# Reading an interface: a minibinder for alpha-ribazole phosphatase

The binder covers an exposed strand of alpha-ribazole phosphatase, along with neighbouring helices and loops that mix hydrophobic and charged side chains.

Target sequence: MEIYLVRHTETVCEKGICYGQSDVGIREPYDAVFECILNQLPQDAILYSSPLQRCTVLAKHILENTEIDFIIEDSRLKEMNFGDWELKSWDAIPQEALNPWMEDFVNVRVPNGESFVDLNDRVLDFLDNKLAREIKKPVIIVAHAGVIRSFLCKINDLPLKDAFQNKVNYGDVIKIEI

Starting binder, 76 residues: MRRFRFRLAYLYGLTLVFVADSVEDAVERFIEHSDYFDLRVVSLELLSEDEENGLYRYRARYDDGTSAVLELELED

Co-folded model of the target and the binder:
Amino acid sequence: MEIYLVRHTETVCEKGICYGQSDVGIREPYDAVFECILNQLPQDAILYSSPLQRCTVLAKHILENTEIDFIIEDSRLKEMNFGDWELKSWDAIPQEALNPWMEDFVNVRVPNGESFVDLNDRVLDFLDNKLAREIKKPVIIVAHAGVIRSFLCKINDLPLKDAFQNKVNYGDVIKIEI
Amino acid sequence: MRRFRFRLAYLYGLTLVFVADSVEDAVERFIEHSDYFDLRVVSLELLSEDEENGLYRYRARYDDGTSAVLELELED
């Protein structure tokens, strides 16, 4: 089964802003970067997307420019919930709050948010419920860096604490066979 | 063509987005593809309509005799 993991393109947020599940838009113009992404994707596939607008804008573009008939938006594909830290500069978060999370982002929850293991659990639930089925077509998943890193940890048998070894840039298309 | 969202009213927050010419076309496409989701929709009964906001609610009946409320929303 071929799987294409696609990270959304750059957001309207300034560099260094934490946005998590805040529903921020993508930076314009995006026509050229969307065309580059499309050229790496199959014309017919099962298309999943995070419901956050930075992903759905790209997913809708894929829908409109391929033979794909519909998008499946799944809330388990949302980025990590950064709770109280959302829409703040990383530099503005007090060190006494940030340091415990920096030392163990896997198990420490952001205040009113998620830990990385919380995100991983819902990504694994998605895999077990949606991708465990026998699928005849390639699969495209439009999502976020945290979600893609979690997925890659599962596929490559990588411990969650090492998730940032998975390089995931804006607009990346990562093809996997399983 | 116009974009329509069908929101399935259950815990997973699942939503299907179709491109269709009308509400009726979107309903037809949803039924046509429902087998992929193991839903096997046999009928959709309109429960309420808010045409001004492009919001429609249906009772979906499945081939196993169960039912659920689905929301259809016209996107801009």

The binder's second strand pairs with the target backbone at Ile71 and Glu73, while its first helix lies over target Ile46, Phe70 and Ile72. Every structure and outcome here is computed rather than measured. Each design modifies the best one so far, called the parent, and substitutions are always in the binder.

## Design 1

Q: Helix residue His33 rests against target Asp69 and Phe70. What would you expect asparagine in its place to do to binding?

A: Probably strengthen it, so this becomes the parent. Asn33 keeps only the Phe70 contact, and binder Asp38 gains a salt bridge to target Lys130. Other contacts disappear, leaving the cause uncertain.

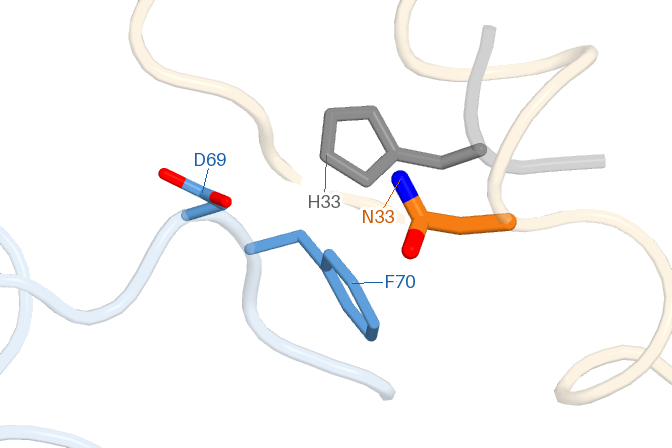
Asparagine (orange) in place of His33 (gray), beside target Asp69 and Phe70 (blue). Dashes in these pictures mark polar contacts in a single prediction; the discussion ignores those that don't recur across predictions.

## Design 2

Q: Tyr36 covers target Ile46 and Phe70, and Asp38 pairs with target Lys130 and Arg133. With tryptophan in place of Tyr36 and serine in place of Asp38, how would the binder fare?

A: Likely worse than the parent. Trp36 covers the same residues, but Ser38 loses the salt bridges. Either substitution could be responsible.

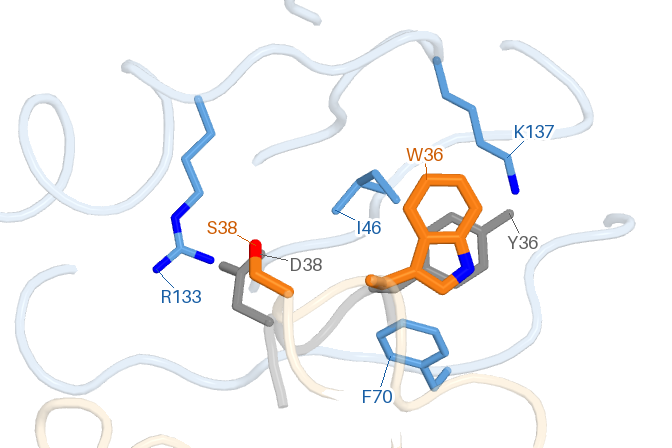
Trp36 and Ser38, with the parent overlaid, near target Ile46, Phe70 and Arg133.

## Design 3

Q: Phe18 touches target Phe70, and Arg29 forms a salt bridge with target Asp69. How does affinity compare with leucine in place of Phe18 and proline in place of Arg29?

A: It is predicted to fall far short of the parent's, and the binder cannot be placed reliably. Proline removes the charge and may disrupt the helix, though leucine's share is unknown.

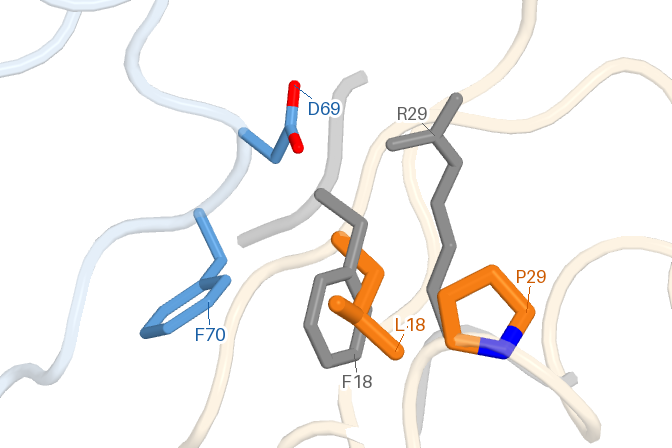
Leucine and proline in place of Phe18 and Arg29, with target Asp69 and Phe70.

## Design 4

Q: What might alanine in place of Arg29, the partner of target Asp69, do to binding by itself?

A: Probably weaken it. Again no dependable bound arrangement emerges. Since alanine suits helices, the missing salt bridge is the likelier cause.

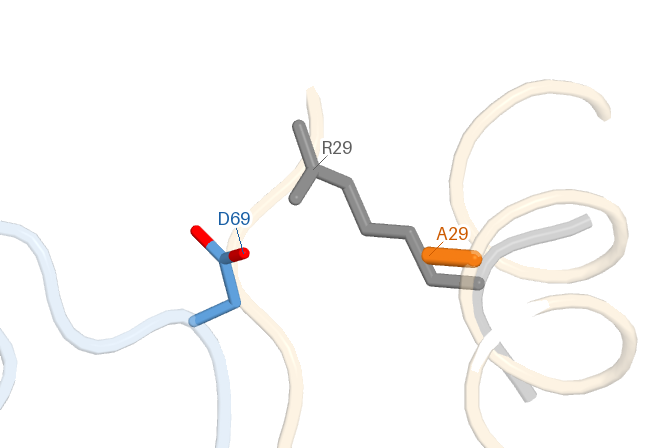
Alanine in place of Arg29, with target Asp69.

## Design 5

Q: Loop residue Tyr12 has no consistent target contact. Were the binder to carry arginine in its place, how would it fare?

A: Likely on par with the parent, which stays. Arg12 only grazes target Ser75, suggesting that this side chain contributes little here.

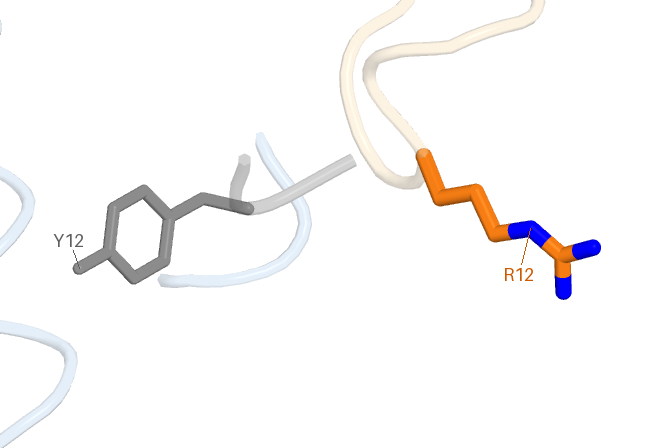
Arginine in place of Tyr12, with the parent overlaid on the new pose.

## Design 6

Q: On the pairing strand, Leu14 meets target Asp74 and Leu16 meets target Ile72. How does affinity compare with valine in place of each?

A: The variant is predicted to outperform the parent and replaces it. Val14 makes only glancing contact, while Val16 settles against target Phe70. Valine's preference for strands may steady the pairing, though neither substitution is tested alone.

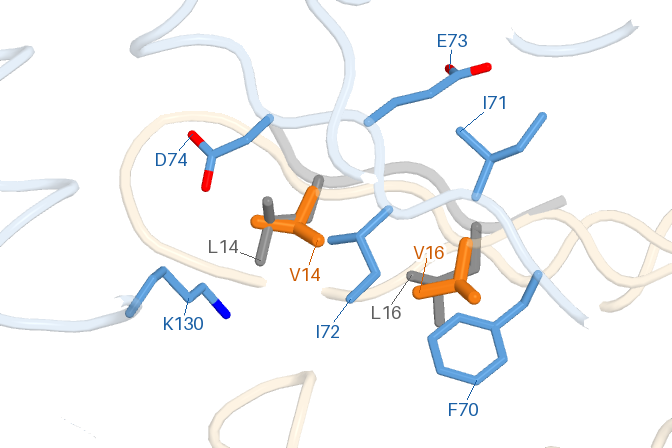
Valines in place of Leu14 and Leu16, along target Phe70 to Asp74.

## Design 7

Q: Tyr36 lies on target Ile46 and Phe70. What would isoleucine in its place do to binding, if anything?

A: Probably nothing, and tyrosine stays. Ile36 reaches the same residues, so this hydrophobic patch seems not to require a ring.

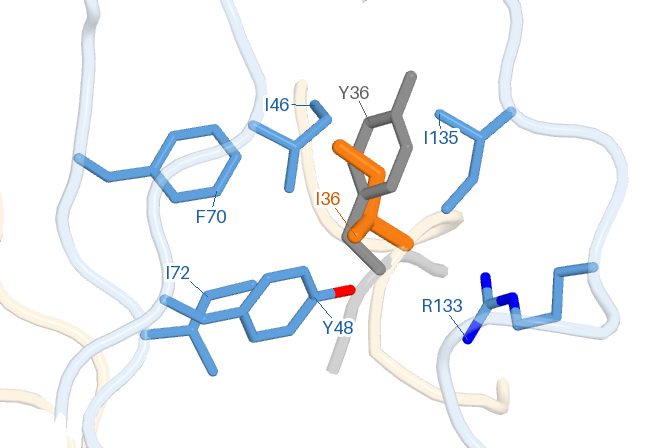
Isoleucine in place of Tyr36, near target Ile46, Tyr48 and Phe70.

## Design 8

Q: Gly13 hydrogen-bonds to target Ser75, while Val19 touches target Leu63 and pairs with target Asp69's backbone. How would tyrosine in place of Gly13 and phenylalanine in place of Val19 fare?

A: Likely worse than the parent. Phe19 spreads across target Lys60, Leu63 and Glu64, but Tyr13 loses the Ser75 bonds. Bulk at either end may disturb the strand pairing.

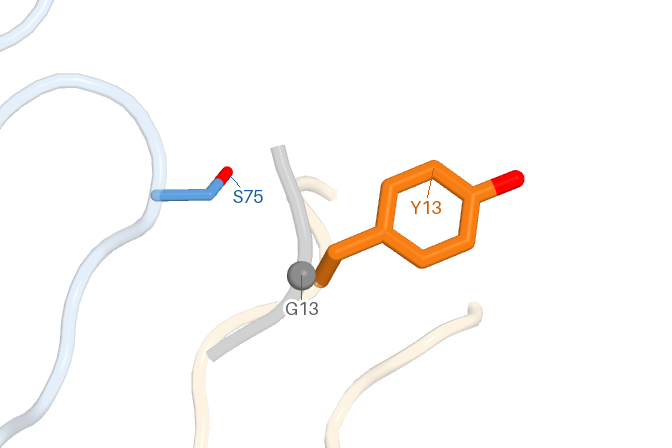
Tyrosine in place of Gly13, beside target Ser75.

## Design 9

Q: Gly13 bonds to target Ser75, and Phe18 leans on target Phe70. How does affinity compare with asparagine in place of Gly13 and tyrosine in place of Phe18?

A: It is expected to fall short of the parent's. Tyr18 preserves its contact, whereas Asn13 loses the backbone bonds. That suggests, without proving, trouble at position 13.

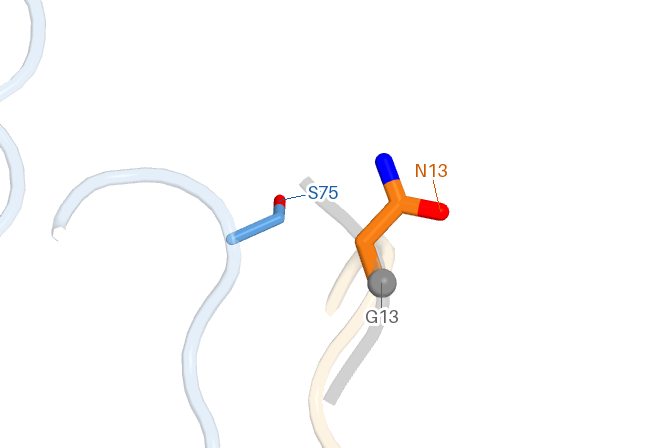
Asparagine in place of Gly13, beside target Ser75.

## Design 10

Q: Gly13 holds target Ser75, while Asp38 now only brushes target Asn129, Lys130 and Arg133. What would aspartate in place of Gly13 and asparagine in place of Asp38 do to binding?

A: Probably nothing, so neither is kept. Asp13 retains the Ser75 bonds, and Asn38 hydrogen-bonds to target Asn129's backbone. Glycine seems replaceable here, although opposing effects could cancel.

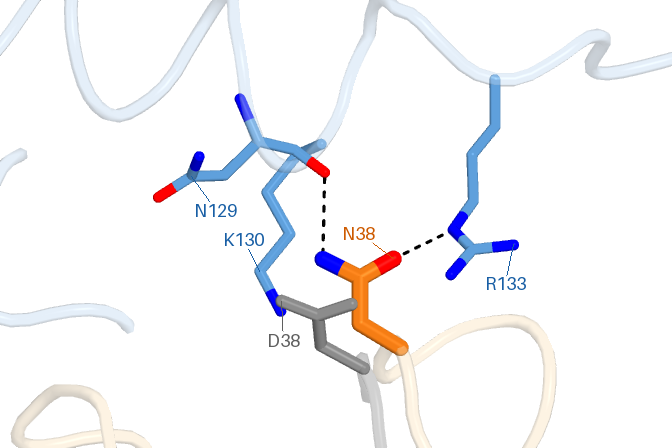
Asparagine in place of Asp38, near target Asn129, Lys130 and Arg133.

## Design 11

Q: Were the binder to carry only threonine in place of Gly13, the partner of target Ser75, how would it fare?

A: Likely worse than the parent. The backbone bonds survive, so the contacts do not explain the decline.

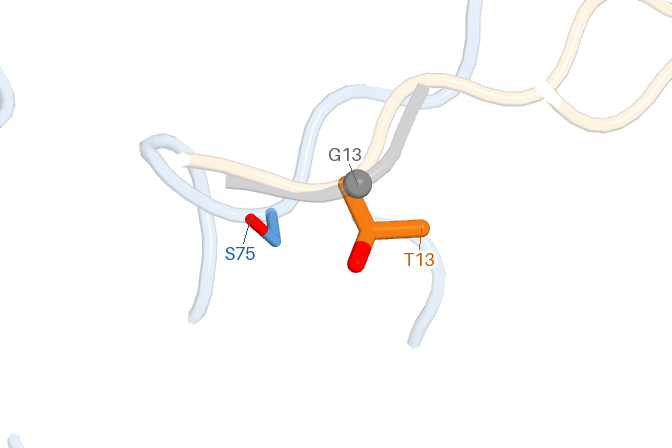
Threonine in place of Gly13, beside target Ser75.

## Design 12

Q: Loop residue Phe37 sits on target Phe70 and Ile72. How does affinity compare with tryptophan in its place?

A: Predicted affinity closely matches the parent's, and phenylalanine stays. Trp37 touches the same residues, so the larger ring apparently adds little.

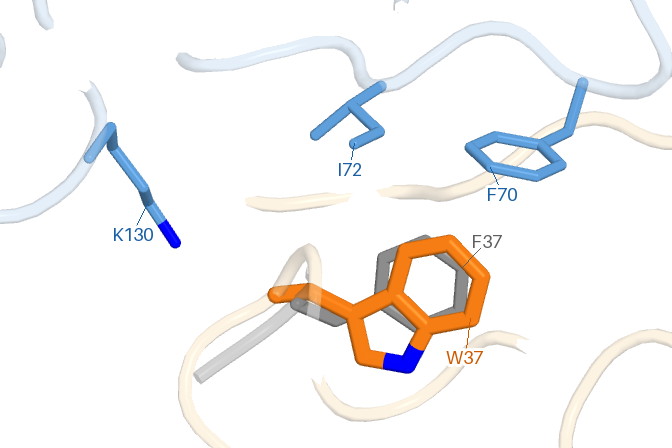
Tryptophan in place of Phe37, near target Phe70, Ile72 and Lys130.

## Design 13

Q: Val19 contacts target Leu63 and bonds to target Asp69's backbone. What would you expect leucine in its place to do to binding?

A: Probably strengthen it, making this the parent. Leu19 keeps those contacts and reaches target Glu64, while binder Phe37 gains a backbone bond to target Arg133. The longer side chain may fit the target helix more snugly.

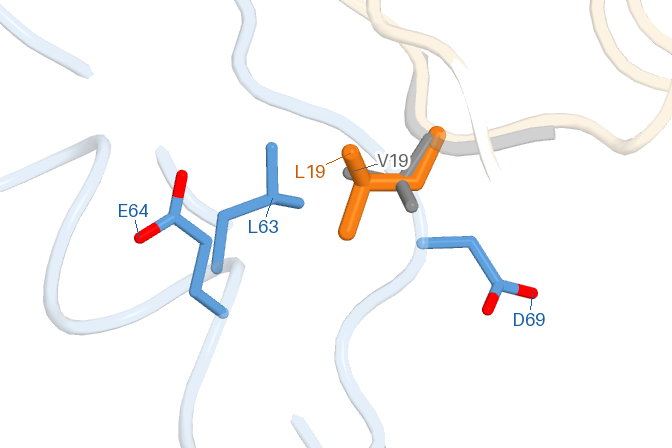
Leucine in place of Val19, near target Leu63, Glu64 and Asp69.

## Design 14

Q: Thr15 pairs with target Glu73's backbone, and Val17 both pairs with and rests on target Ile71. How would arginine in place of Thr15 and alanine in place of Val17 fare?

A: Likely worse than the parent. Backbone pairing persists and Arg15 adds a salt bridge to Glu73, but Ala17 loses the Ile71 packing. Giving up that packing and two strand-favoring residues may outweigh the new bridge.

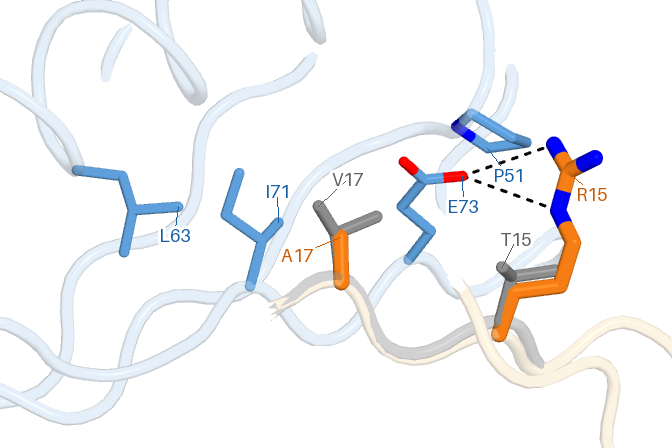
Arginine and alanine in place of Thr15 and Val17, near target Ile71 and Glu73.

## Design 15

Q: Phe18 meets target Phe70, and helix residue Asp35 makes a backbone hydrogen bond to target Arg133. How does affinity compare with isoleucine in place of Phe18 and arginine in place of Asp35?

A: The variant is predicted to outperform the parent, and both substitutions carry forward. Ile18 still meets Phe70, while Arg35 hardly reaches Arg133. Binder Arg5 shifts its salt bridge from target Glu64 to Glu73, and binder Arg3 takes over Glu64. Neither substitution can be credited alone.

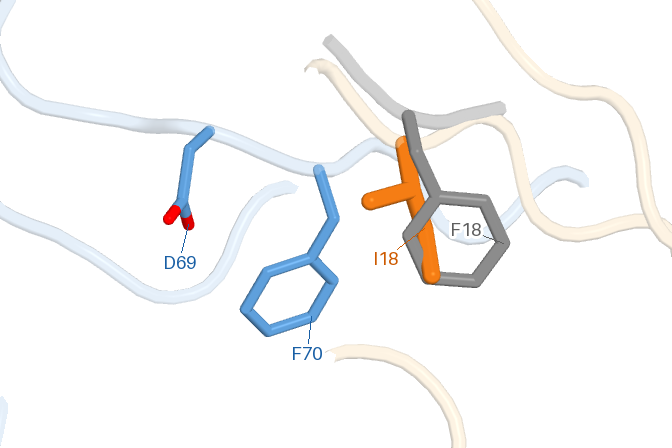
Isoleucine in place of Phe18, beside target Asp69 and Phe70.

## Design 16

Q: Asp38 now forms salt bridges with target Arg76 and Lys130, plus a backbone bond to target Arg133. What would glutamine in its place do to binding?

A: Probably nothing, so aspartate remains. Gln38 loses these bonds but lies against Lys130, which may compensate.

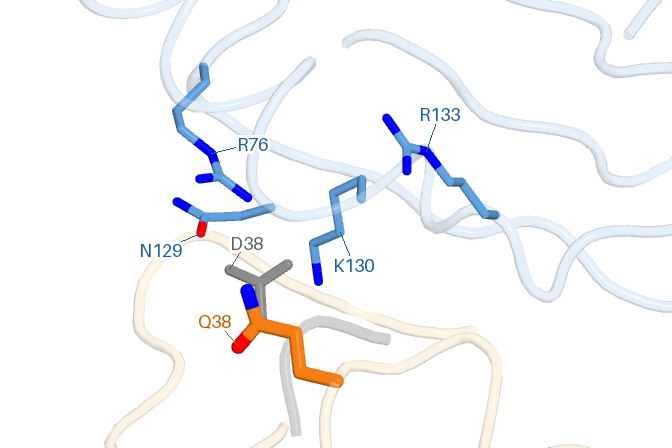
Glutamine in place of Asp38, near target Arg76, Lys130 and Arg133.

## Design 17

Q: Ile18 touches target Phe70, and Asp38 engages that same basic patch. How would phenylalanine in place of Ile18 and glycine in place of Asp38 fare?

A: Likely worse than the parent. Phe18 keeps the Phe70 contact, but Gly38 has no lasting partner. A looser loop, the restored ring, or both may be responsible.

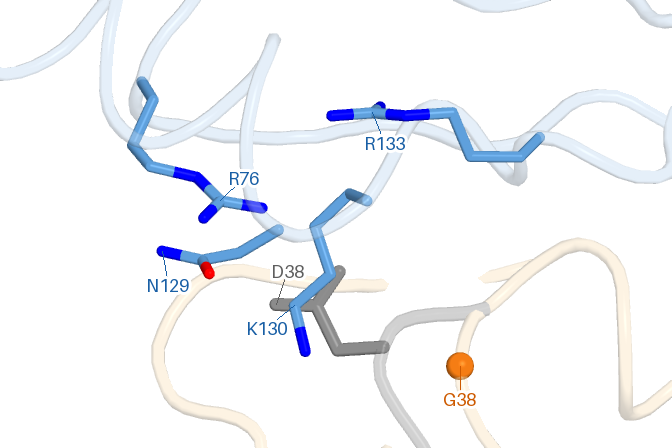
Glycine in place of Asp38, near target Arg76, Lys130 and Arg133.

## Design 18

Q: How does affinity compare with asparagine in place of Ile18, which rests on target Phe70?

A: The variant is predicted to outperform the parent and is kept. Asn18 only skims target Asp69 and Phe70, while binder Tyr36 gains a backbone bond to target Lys130 and binder Asp38 meets target Asn129. The benefit may be indirect, letting the helix and loop settle.

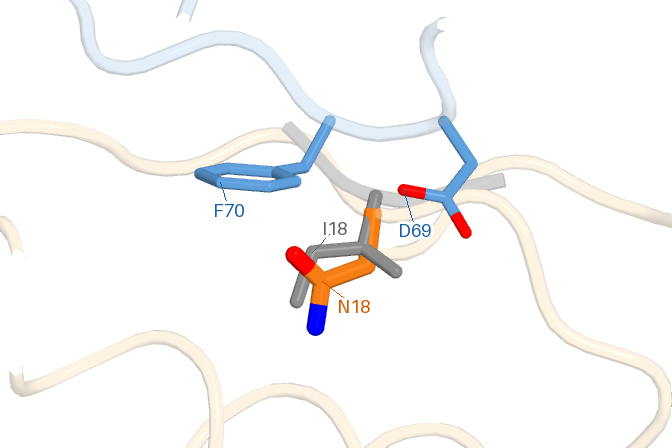
Asparagine in place of Ile18, beside target Asp69 and Phe70.

## What this target wants

Design 18 is the best overall and is predicted to bind far better than the start. It carries Val14, Val16, Asn18, Leu19, Asn33 and Arg35.

Final sequence: MRRFRFRLAYLYGVTVVNLADSVEDAVERFIENSRYFDLRVVSLELLSEDEENGLYRYRARYDDGTSAVLELELED

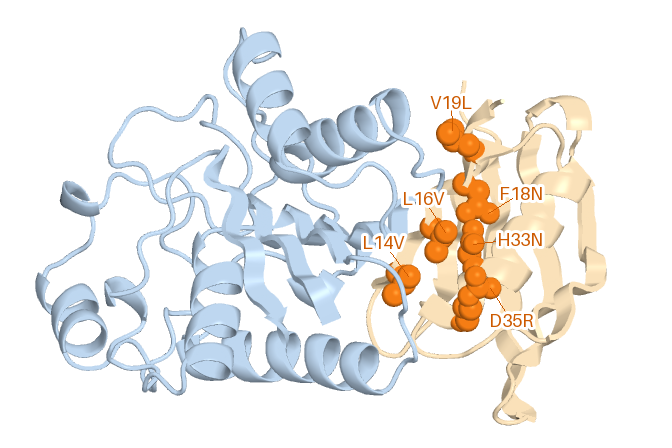
The final complex, with the target pale blue, the binder pale orange and substituted side chains as orange spheres.

The predictions favor a binder strand whose backbone, at positions 13, 15, 17 and 19, pairs with target Ser75, Glu73, Ile71 and Asp69. Glycine is the safest choice at 13, with valines together at 14 and 16, Thr15 and Val17 retained, and leucine at 19 against target Leu63. Position 18 does better with asparagine than with hydrophobic isoleucine.

Beyond the strand, they favor Arg29 opposite target Asp69, asparagine at 33, and hydrophobic side chains at 36 and 37 over target Ile46, Phe70 and Ile72. Position 38 suits aspartate or an amide that reaches the target surface around Lys130.

Above all, the predictions argue against removing Arg29. They also disfavor threonine at 13 and, less certainly because these come in paired substitutions, tyrosine or asparagine at 13, alanine at 17, and serine or glycine at 38.